Biochemist: A valine follows a run of acidic residues in one loop of our target, the C-terminal domain of a microcin J25-processing McjB protein from Sandaracinus amylolyticus.

The target: MRYVALRIELAHRYRSDPLDALLTSLDGSSRRVPATREDVAEAIRLGERVARHWPVGSDTCLFRALARYALLHEAGHAPRFVMGIDEDDVAKGHAWVELAGVPFLEPRSPRFRRTLEHPPRA

The starting minibinder, 78 residues long: MELKLGGLIIKIDDDGEVEVHFEPPKIDIKLSDKEKEEIAEVILDIIEKKAKKIKLKSKTKEKILKKLEKFVDKIKFP

Computed backbone of the complex, before any changes:
């Protein structure tokens, strides 16, 4: 399953590479396996259920967002990785992925002040 | 003066010296210096908006930014 393979690949780099370098590396990947947004969402849902029982990498929203970003990019979409902080408690952060400005597989729209986006907004 | 944003406490004395206090860190990803600066700038913008009665001088802002860059590693992404 491609999602699990991606988590294994990311787990090695996640702690050694800076986030911006890691994301840039994912953009430069030549692997392309076209799939619809719905097919990717289903593969991610299944893969995240598997990862709960076989944890590879990290159990954080950061790692989850990276894996989602990588799979969406490989599938031919244009994902945006977003990191934000809580304006009322700046020690609390969240990371997620967007497609065409819409949060992807988030149970509700994140209400965080954006701090980092990849690719950067112009 | 003292500013609170949840677990982050920023104290600025009469000489413009800055103290930053925060809860123990749990970030598990490496951020580049540029990324830390970008996050710190956003935090400073939040501080300025919440501290409307106090106008920060450029020198004090720089001191706060340097302290915030060290704090960024402590943001929790559960």
């Amino acid at each position: 399953m491609r999602y699990v393979a991606l988590r294994i690949e990311l787990a090695h780099r996640y702690r050694s590479d800076p986030l911006d370098a890691l994301l840039t590396s994912l953009d430069g990947s030549s692997r392309r396996v076209p799939a619809t947004r719905e097919d990717v969402a289903e593969a991610i849902r299944l893969g995240e259920r598997v990862a709960r029982h076989w944890p590879v990498g990290s159990d954080t929203c950061l790692f989850r967002a990276l894996a989602r970003y990588a799979l969406l990019h490989e599938a031919g979409h244009a994902p945006r990785f977003v990191m934000g902080i809580d304006e009322d408690d700046v020690a609390k952060g969240h990371a997620w992925v967007e497609l065409a400005g819409v949060p992807f597989l988030e149970p509700r729209s994140p209400r965080f002040r954006r701090t980092l986006e990849h690719p950067p907004r112009a | 003066m003292e500013l609170k944003l949840g677990g982050l406490i920023i104290k600025i004395d009469d000489d413009g010296e800055v103290e930053v206090h925060f809860e123990p860190p749990k970030i598990d990803i490496k951020l580049s210096d540029k990324e830390k600066e970008e996050i710190a700038e956003v935090i400073l913008d939040i501080i300025e908006k919440k501290a409307k009665k106090i106008k920060l001088k450029s020198k004090t802002k720089e001191k706060i930014l340097k302290k915030l860059e060290k704090f960024v590693d402590k943001i929790k992404f559960p």

Structural biologist: That valine is V90, and the binder's L5, L8, I43 and F71 gather around it. All structures here, and all verdicts on binding, are computed rather than measured. Each step edits the template, meaning the best design so far.

Biochemist: Take I to V at position 75 and F to Y at position 77, in the binder's tail. I75 touches the target's I85, A91 and K92; F77 touches C61, L62, M83, G93 and H94. Keep or drop?

Structural biologist: Either way; predicted binding hardly shifts, so the template stays. V75 retains only K92 and Y77 loses C61, so those lost contacts may matter little.

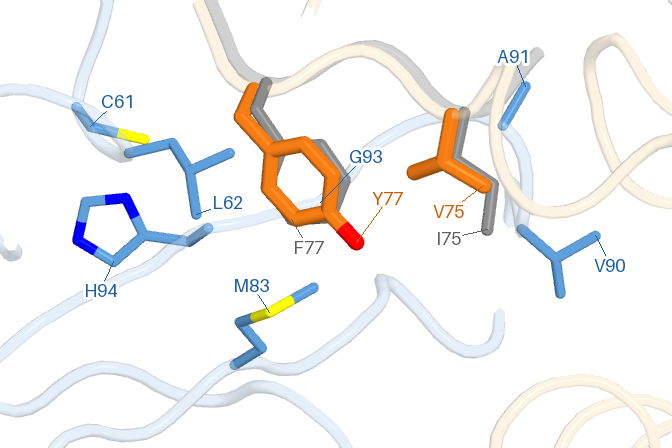
Positions 75 (I to V) and 77 (F to Y) near M83, A91 and H94, with old side chains gray, new ones orange and target residues blue. Throughout, dashed lines are the polar contacts of just the one model drawn; the text follows the consensus of the predictions, so the two can differ.

Biochemist: How does F to Y at position 77 look with D to T at position 28? Loop residue D28 hydrogen-bonds to the target's Y14 and S58 and pairs with R15.

Structural biologist: Promising: predicted binding improves, and both edits enter the template. T28 only grazes Y14, while Y77 lies against L62, M83, G93 and H94. The contacts don't explain the gain, and neither edit is isolated.

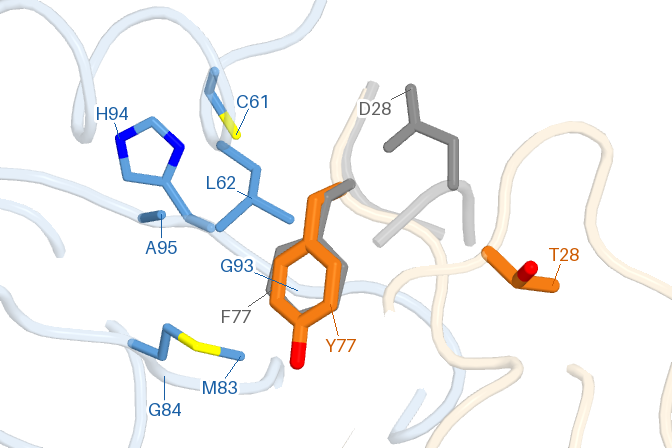
F to Y at position 77, from the variant with D to T at position 28, near L62, M83 and H94.

Biochemist: Consider L to P at position 8 and E to D at position 38. L8, in the second strand, touches V90; E38, in the first helix, touches the target's L116. Worth it?

Structural biologist: Probably not; binding is predicted to fall sharply, with no reliable placement on the target. Proline may disrupt the strand, though aspartate also suits helices poorly.

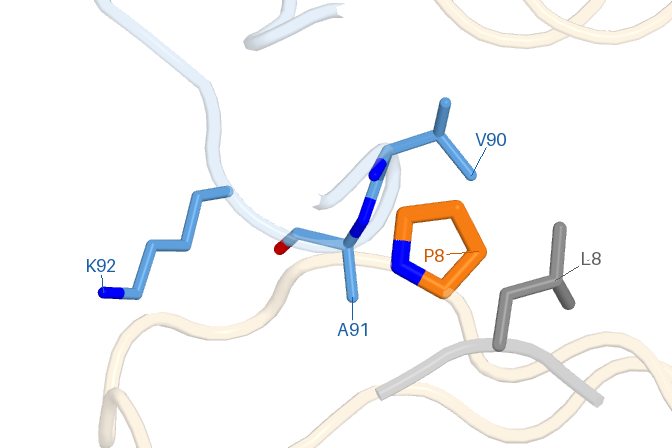
L to P at position 8, laid onto the earlier pose beside V90, A91 and K92.

Biochemist: Next, V to D at position 42 and P to M at position 78. Helical V42 rests on the target's R113 and T115; P78 makes a backbone hydrogen bond with C61. Affinity-enhancing or reducing?

Structural biologist: Expected to be strongly reducing, and the binder's position becomes uncertain. Burying a charge at 42 could be costly, but the tail edit may contribute.

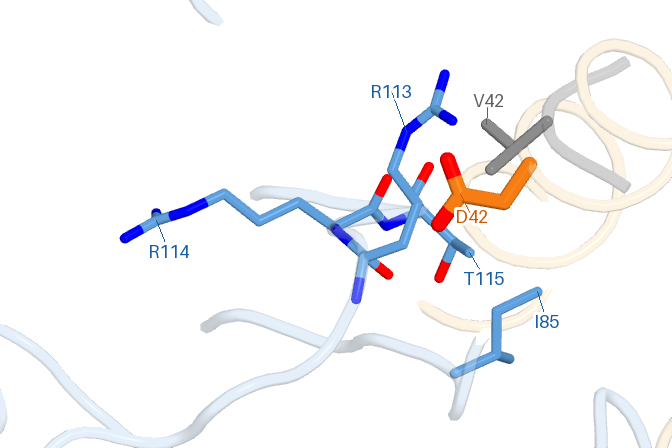
V to D at position 42, laid onto the earlier pose near I85, R113 and T115.

Biochemist: Would you keep L to E at position 8 with E to D at position 38, again changing the residues against V90 and L116?

Structural biologist: Drop them; predicted binding suffers, and no dependable complex emerges. Glutamate near the acidic loop may be repelled, but D38 is shared with the proline variant and could hurt both.

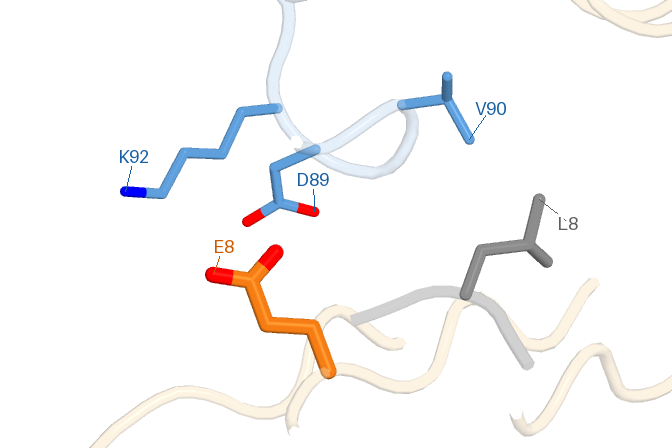
L to E at position 8, laid onto the earlier pose near D89, V90 and K92.

Biochemist: D45, in the first helix, forms a salt bridge with the target's R113. How does D to E at position 45 look?

Structural biologist: Unremarkable, with predicted binding about the same and the template unchanged. E45 keeps the bridge, so either acid seems to reach.

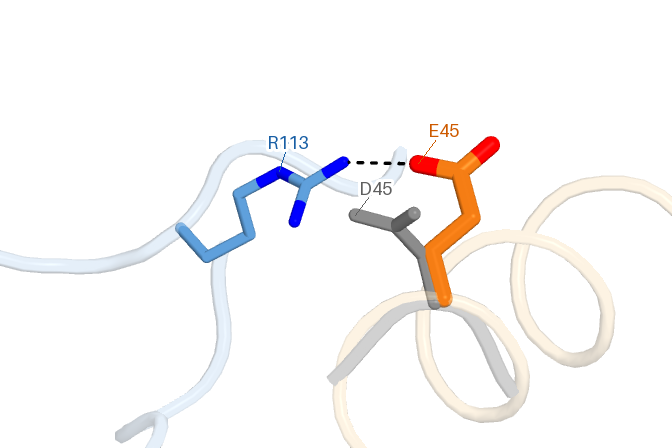
D to E at position 45, beside R113.

Biochemist: Is L to N at position 8 worth it alone, replacing the leucine against V90?

Structural biologist: Not for binding; little change is expected, so L8 stays. N8 just brushes A91. The binder's G7 and K30 lose hydrogen bonds to D89 and S16, while T28 settles against Y14. Leucine appears dispensable, which points to proline, charge or D38 for the earlier losses.

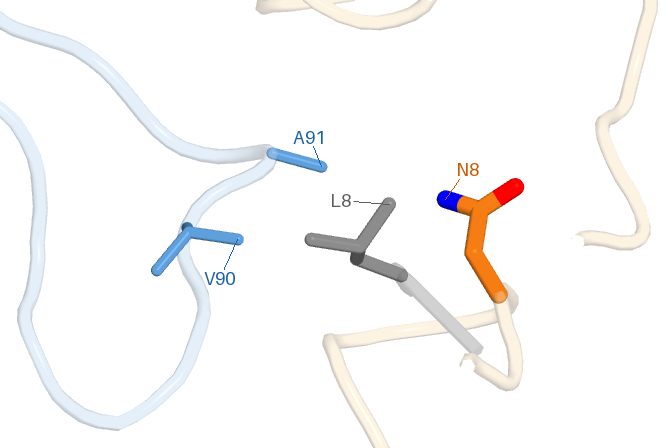
L to N at position 8, near V90 and A91.

Biochemist: Now S to T at position 32 and V to L at position 42. Loop residue S32 hydrogen-bonds to the target's D20, and V42 meets R113 and T115. Enhancing or reducing?

Structural biologist: Expected to be greatly reducing, with no trustworthy binding arrangement. Both edits add bulk, so crowding is plausible, but I can't say at which position.

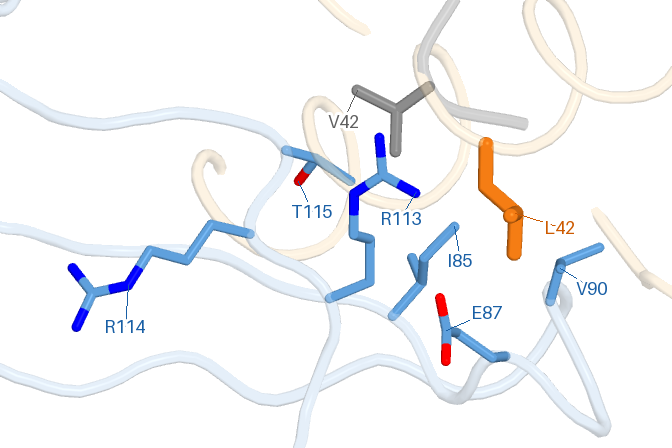
V to L at position 42, laid onto the earlier pose near I85, R113 and T115.

Biochemist: The binder's I29 sits in a loop against the target's Y14, L19 and L62. Keep or drop I to N at position 29?

Structural biologist: Keep it; predicted binding improves, so it joins the template. N29 hardly meets Y14, but neighbouring K30 now lies against that tyrosine and hydrogen-bonds to it through its backbone. K30's bond to S16 goes, as do the I43–V90 and Y77–L62 contacts. Asparagine may let the loop settle more comfortably.

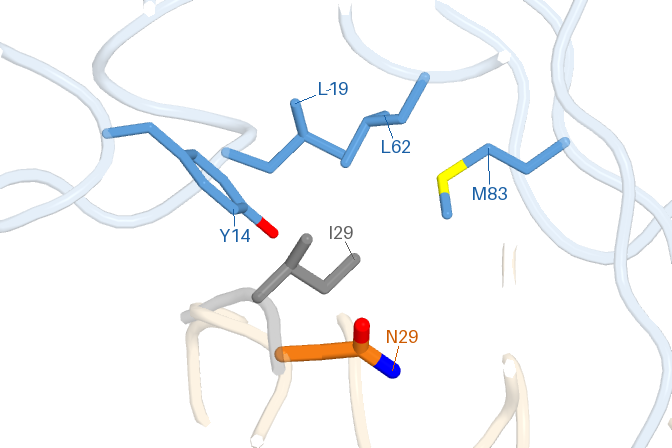
I to N at position 29, near Y14, L19 and L62.

Biochemist: How do E to V at position 38 and D to H at position 45 look? The old residues meet L116 and R113, respectively.

Structural biologist: Poor; modelled binding deteriorates. V38 still touches L116, but H45 scarcely reaches R113, and the binder's L5 loses its backbone bond to V90. The missing salt bridge is a plausible cause, though the edits aren't separated.

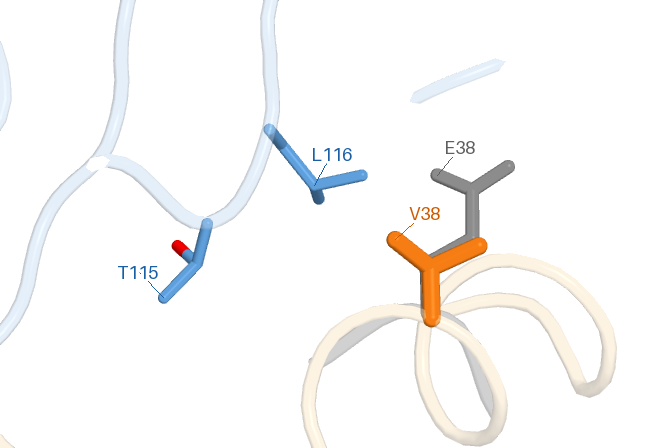
E to V at position 38, near T115 and L116.

Biochemist: Consider E to M at position 35 and Y to F at position 77. Helical E35 touches L19 and L116 and bonds to D20's backbone, close to its negative charge. Y77 covers M83, G93 and H94. Worth it?

Structural biologist: Probably not; a large fall is predicted, and the binder finds no convincing position. The starting design accommodates F77, so I suspect methionine, which gives up the hydrogen bond. That remains an inference.

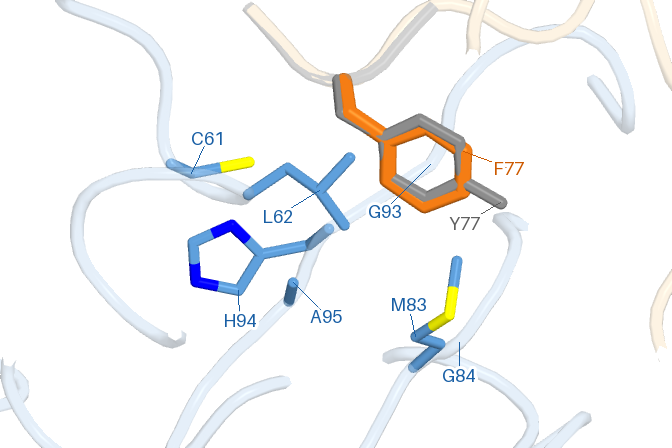
Y to F at position 77, near M83, G93 and H94.

Biochemist: What about E to T at position 35, again beside D20, with K to Q at position 76? K76's backbone pairs with the target's A91 and G93. Enhancing or reducing?

Structural biologist: Expected to be enhancing, and both carry forward. T35 touches L116, which E38 leaves, and Q76 preserves the backbone pairing. N29 now hydrogen-bonds to Y14, while K30 shifts toward P18. Removing an acid beside D20 probably helps, though Q76 may share the credit.

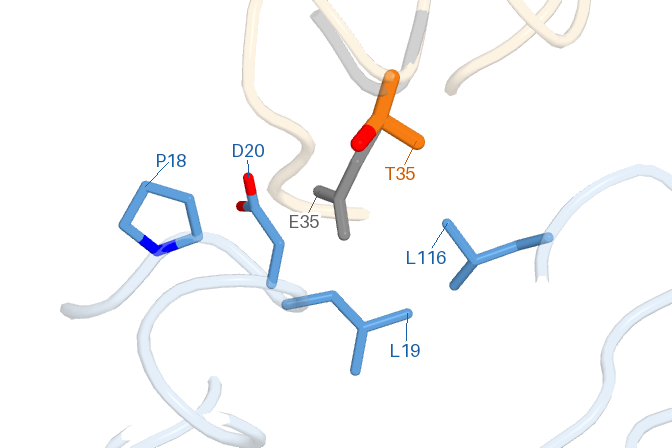
E to T at position 35, near L19, D20 and L116.

Biochemist: Take I to Y at position 43 and K to R at position 50, in the first helix. I43 touches I85 and V90; K50 pairs with D88. Keep or drop?

Structural biologist: Drop them; predicted binding suffers badly. Both retain their partners, and Y43 and R50 add hydrogen bonds to the backbones of V90 and E87, while the binder's I75 loses A91. The contacts hardly explain such a loss; perhaps the ring is too bulky.

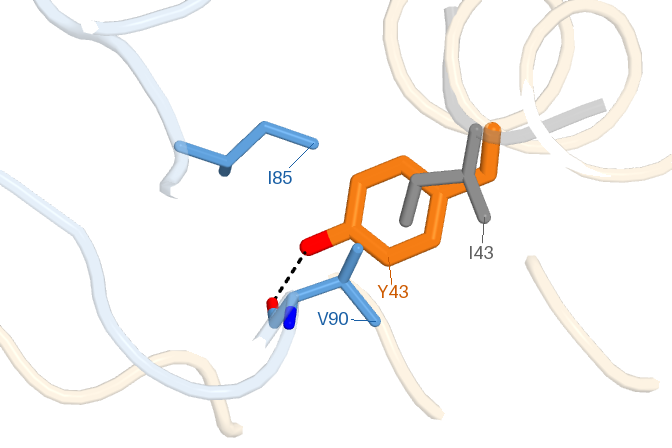
I to Y at position 43, beside I85 and V90.

Biochemist: F71, in the second helix, rests on V90 and A91. How does F to I at position 71 look?

Structural biologist: Poor; computed binding weakens. I71 makes no lasting contact with the target. The binder's F22 takes over against V90 and A91, but L5 loses its backbone bond to V90. The ring's reach probably helps seat that target loop.

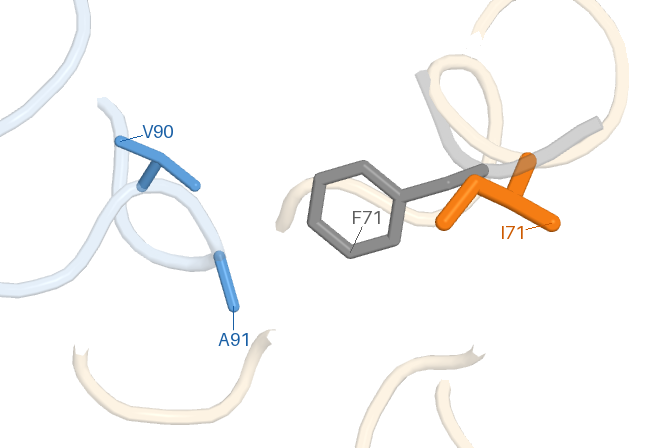
F to I at position 71, near V90 and A91.

Biochemist: The binder's loop residue L31 leans on the target's L19. Is L to Q at position 31 worth it?

Structural biologist: Probably not; binding is predicted to drop steeply. Q31 still touches L19, though I43 loses V90. A polar amide is likely a poor substitute against a hydrophobic side chain.

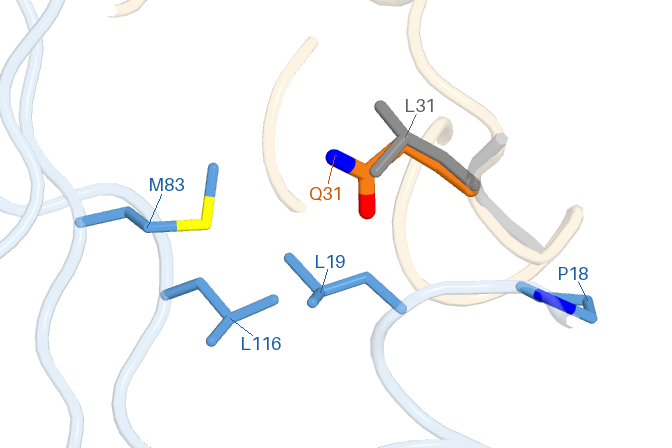
L to Q at position 31, near L19, M83 and L116.

Biochemist: Now E to N at position 38 with D to E at position 45. E38 has no persistent partner at this point, and D45 pairs with R113. Enhancing or reducing?

Structural biologist: Expected to be enhancing; both enter the template. N38 grazes T115 and E45 keeps the bridge. T35 gains a hydrogen bond to D20, and the binder's K49 no longer sits near the like-charged R113. E45 alone made little difference on an earlier template, so the gain may need N38 or the intervening edits.

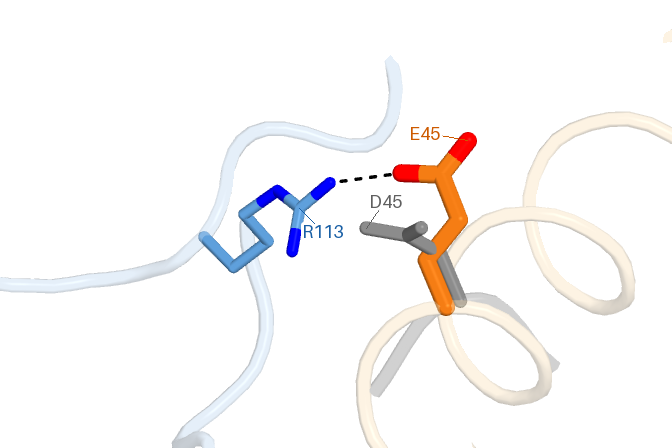
D to E at position 45, beside R113.

Biochemist: Would you keep T to Q at position 35, replacing the threonine bonded to D20?

Structural biologist: Drop it; predicted binding declines. Q35 lies against D20 and L116 without that hydrogen bond. A short hydroxyl-bearing side chain seems to fit better.

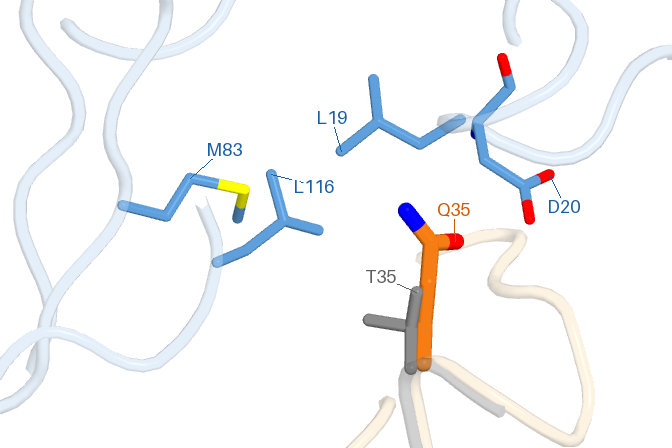
T to Q at position 35, near L19, D20 and L116.

Biochemist: Which design is best overall?

Structural biologist: The template carrying T28, N29, T35, N38, E45, Q76 and Y77. Its modelled interface is confident, and it is predicted to bind far better than the start.

Its sequence: MELKLGGLIIKIDDDGEVEVHFEPPKITNKLSDKTKENIAEVILEIIEKKAKKIKLKSKTKEKILKKLEKFVDKIQYP

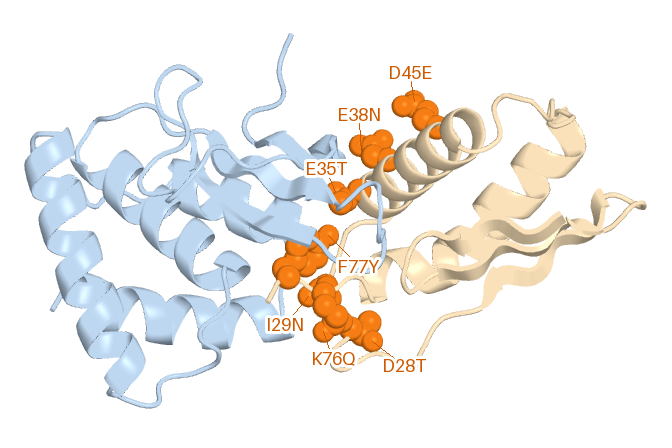
The final complex, with the target pale blue, the binder pale orange and side chains that differ from the start as orange spheres.

Biochemist: What does this target want from a binder?

Structural biologist: The predictions favor hydrophobic side chains at key points: L31 against the target's L19, F71 against V90 and A91, and, judging from paired edits, compact V42 and I43 against T115 and I85. Y77 covers M83 and H94, while the binder's backbone at 5, 6, 30, 76 and 78 supplies hydrogen bonds.

They also favor small polar residues, N29 for the target's Y14 and S32 and T35 for D20, and retain an acid at 45 for R113 and K50 for D88. Avoid a polar residue at 31, a smaller one at 71 and long side chains at 35. Treat extra bulk or charge at 42 and 43, proline or glutamate at 8, and aspartate at 38 as suspect, since those appear only in paired edits.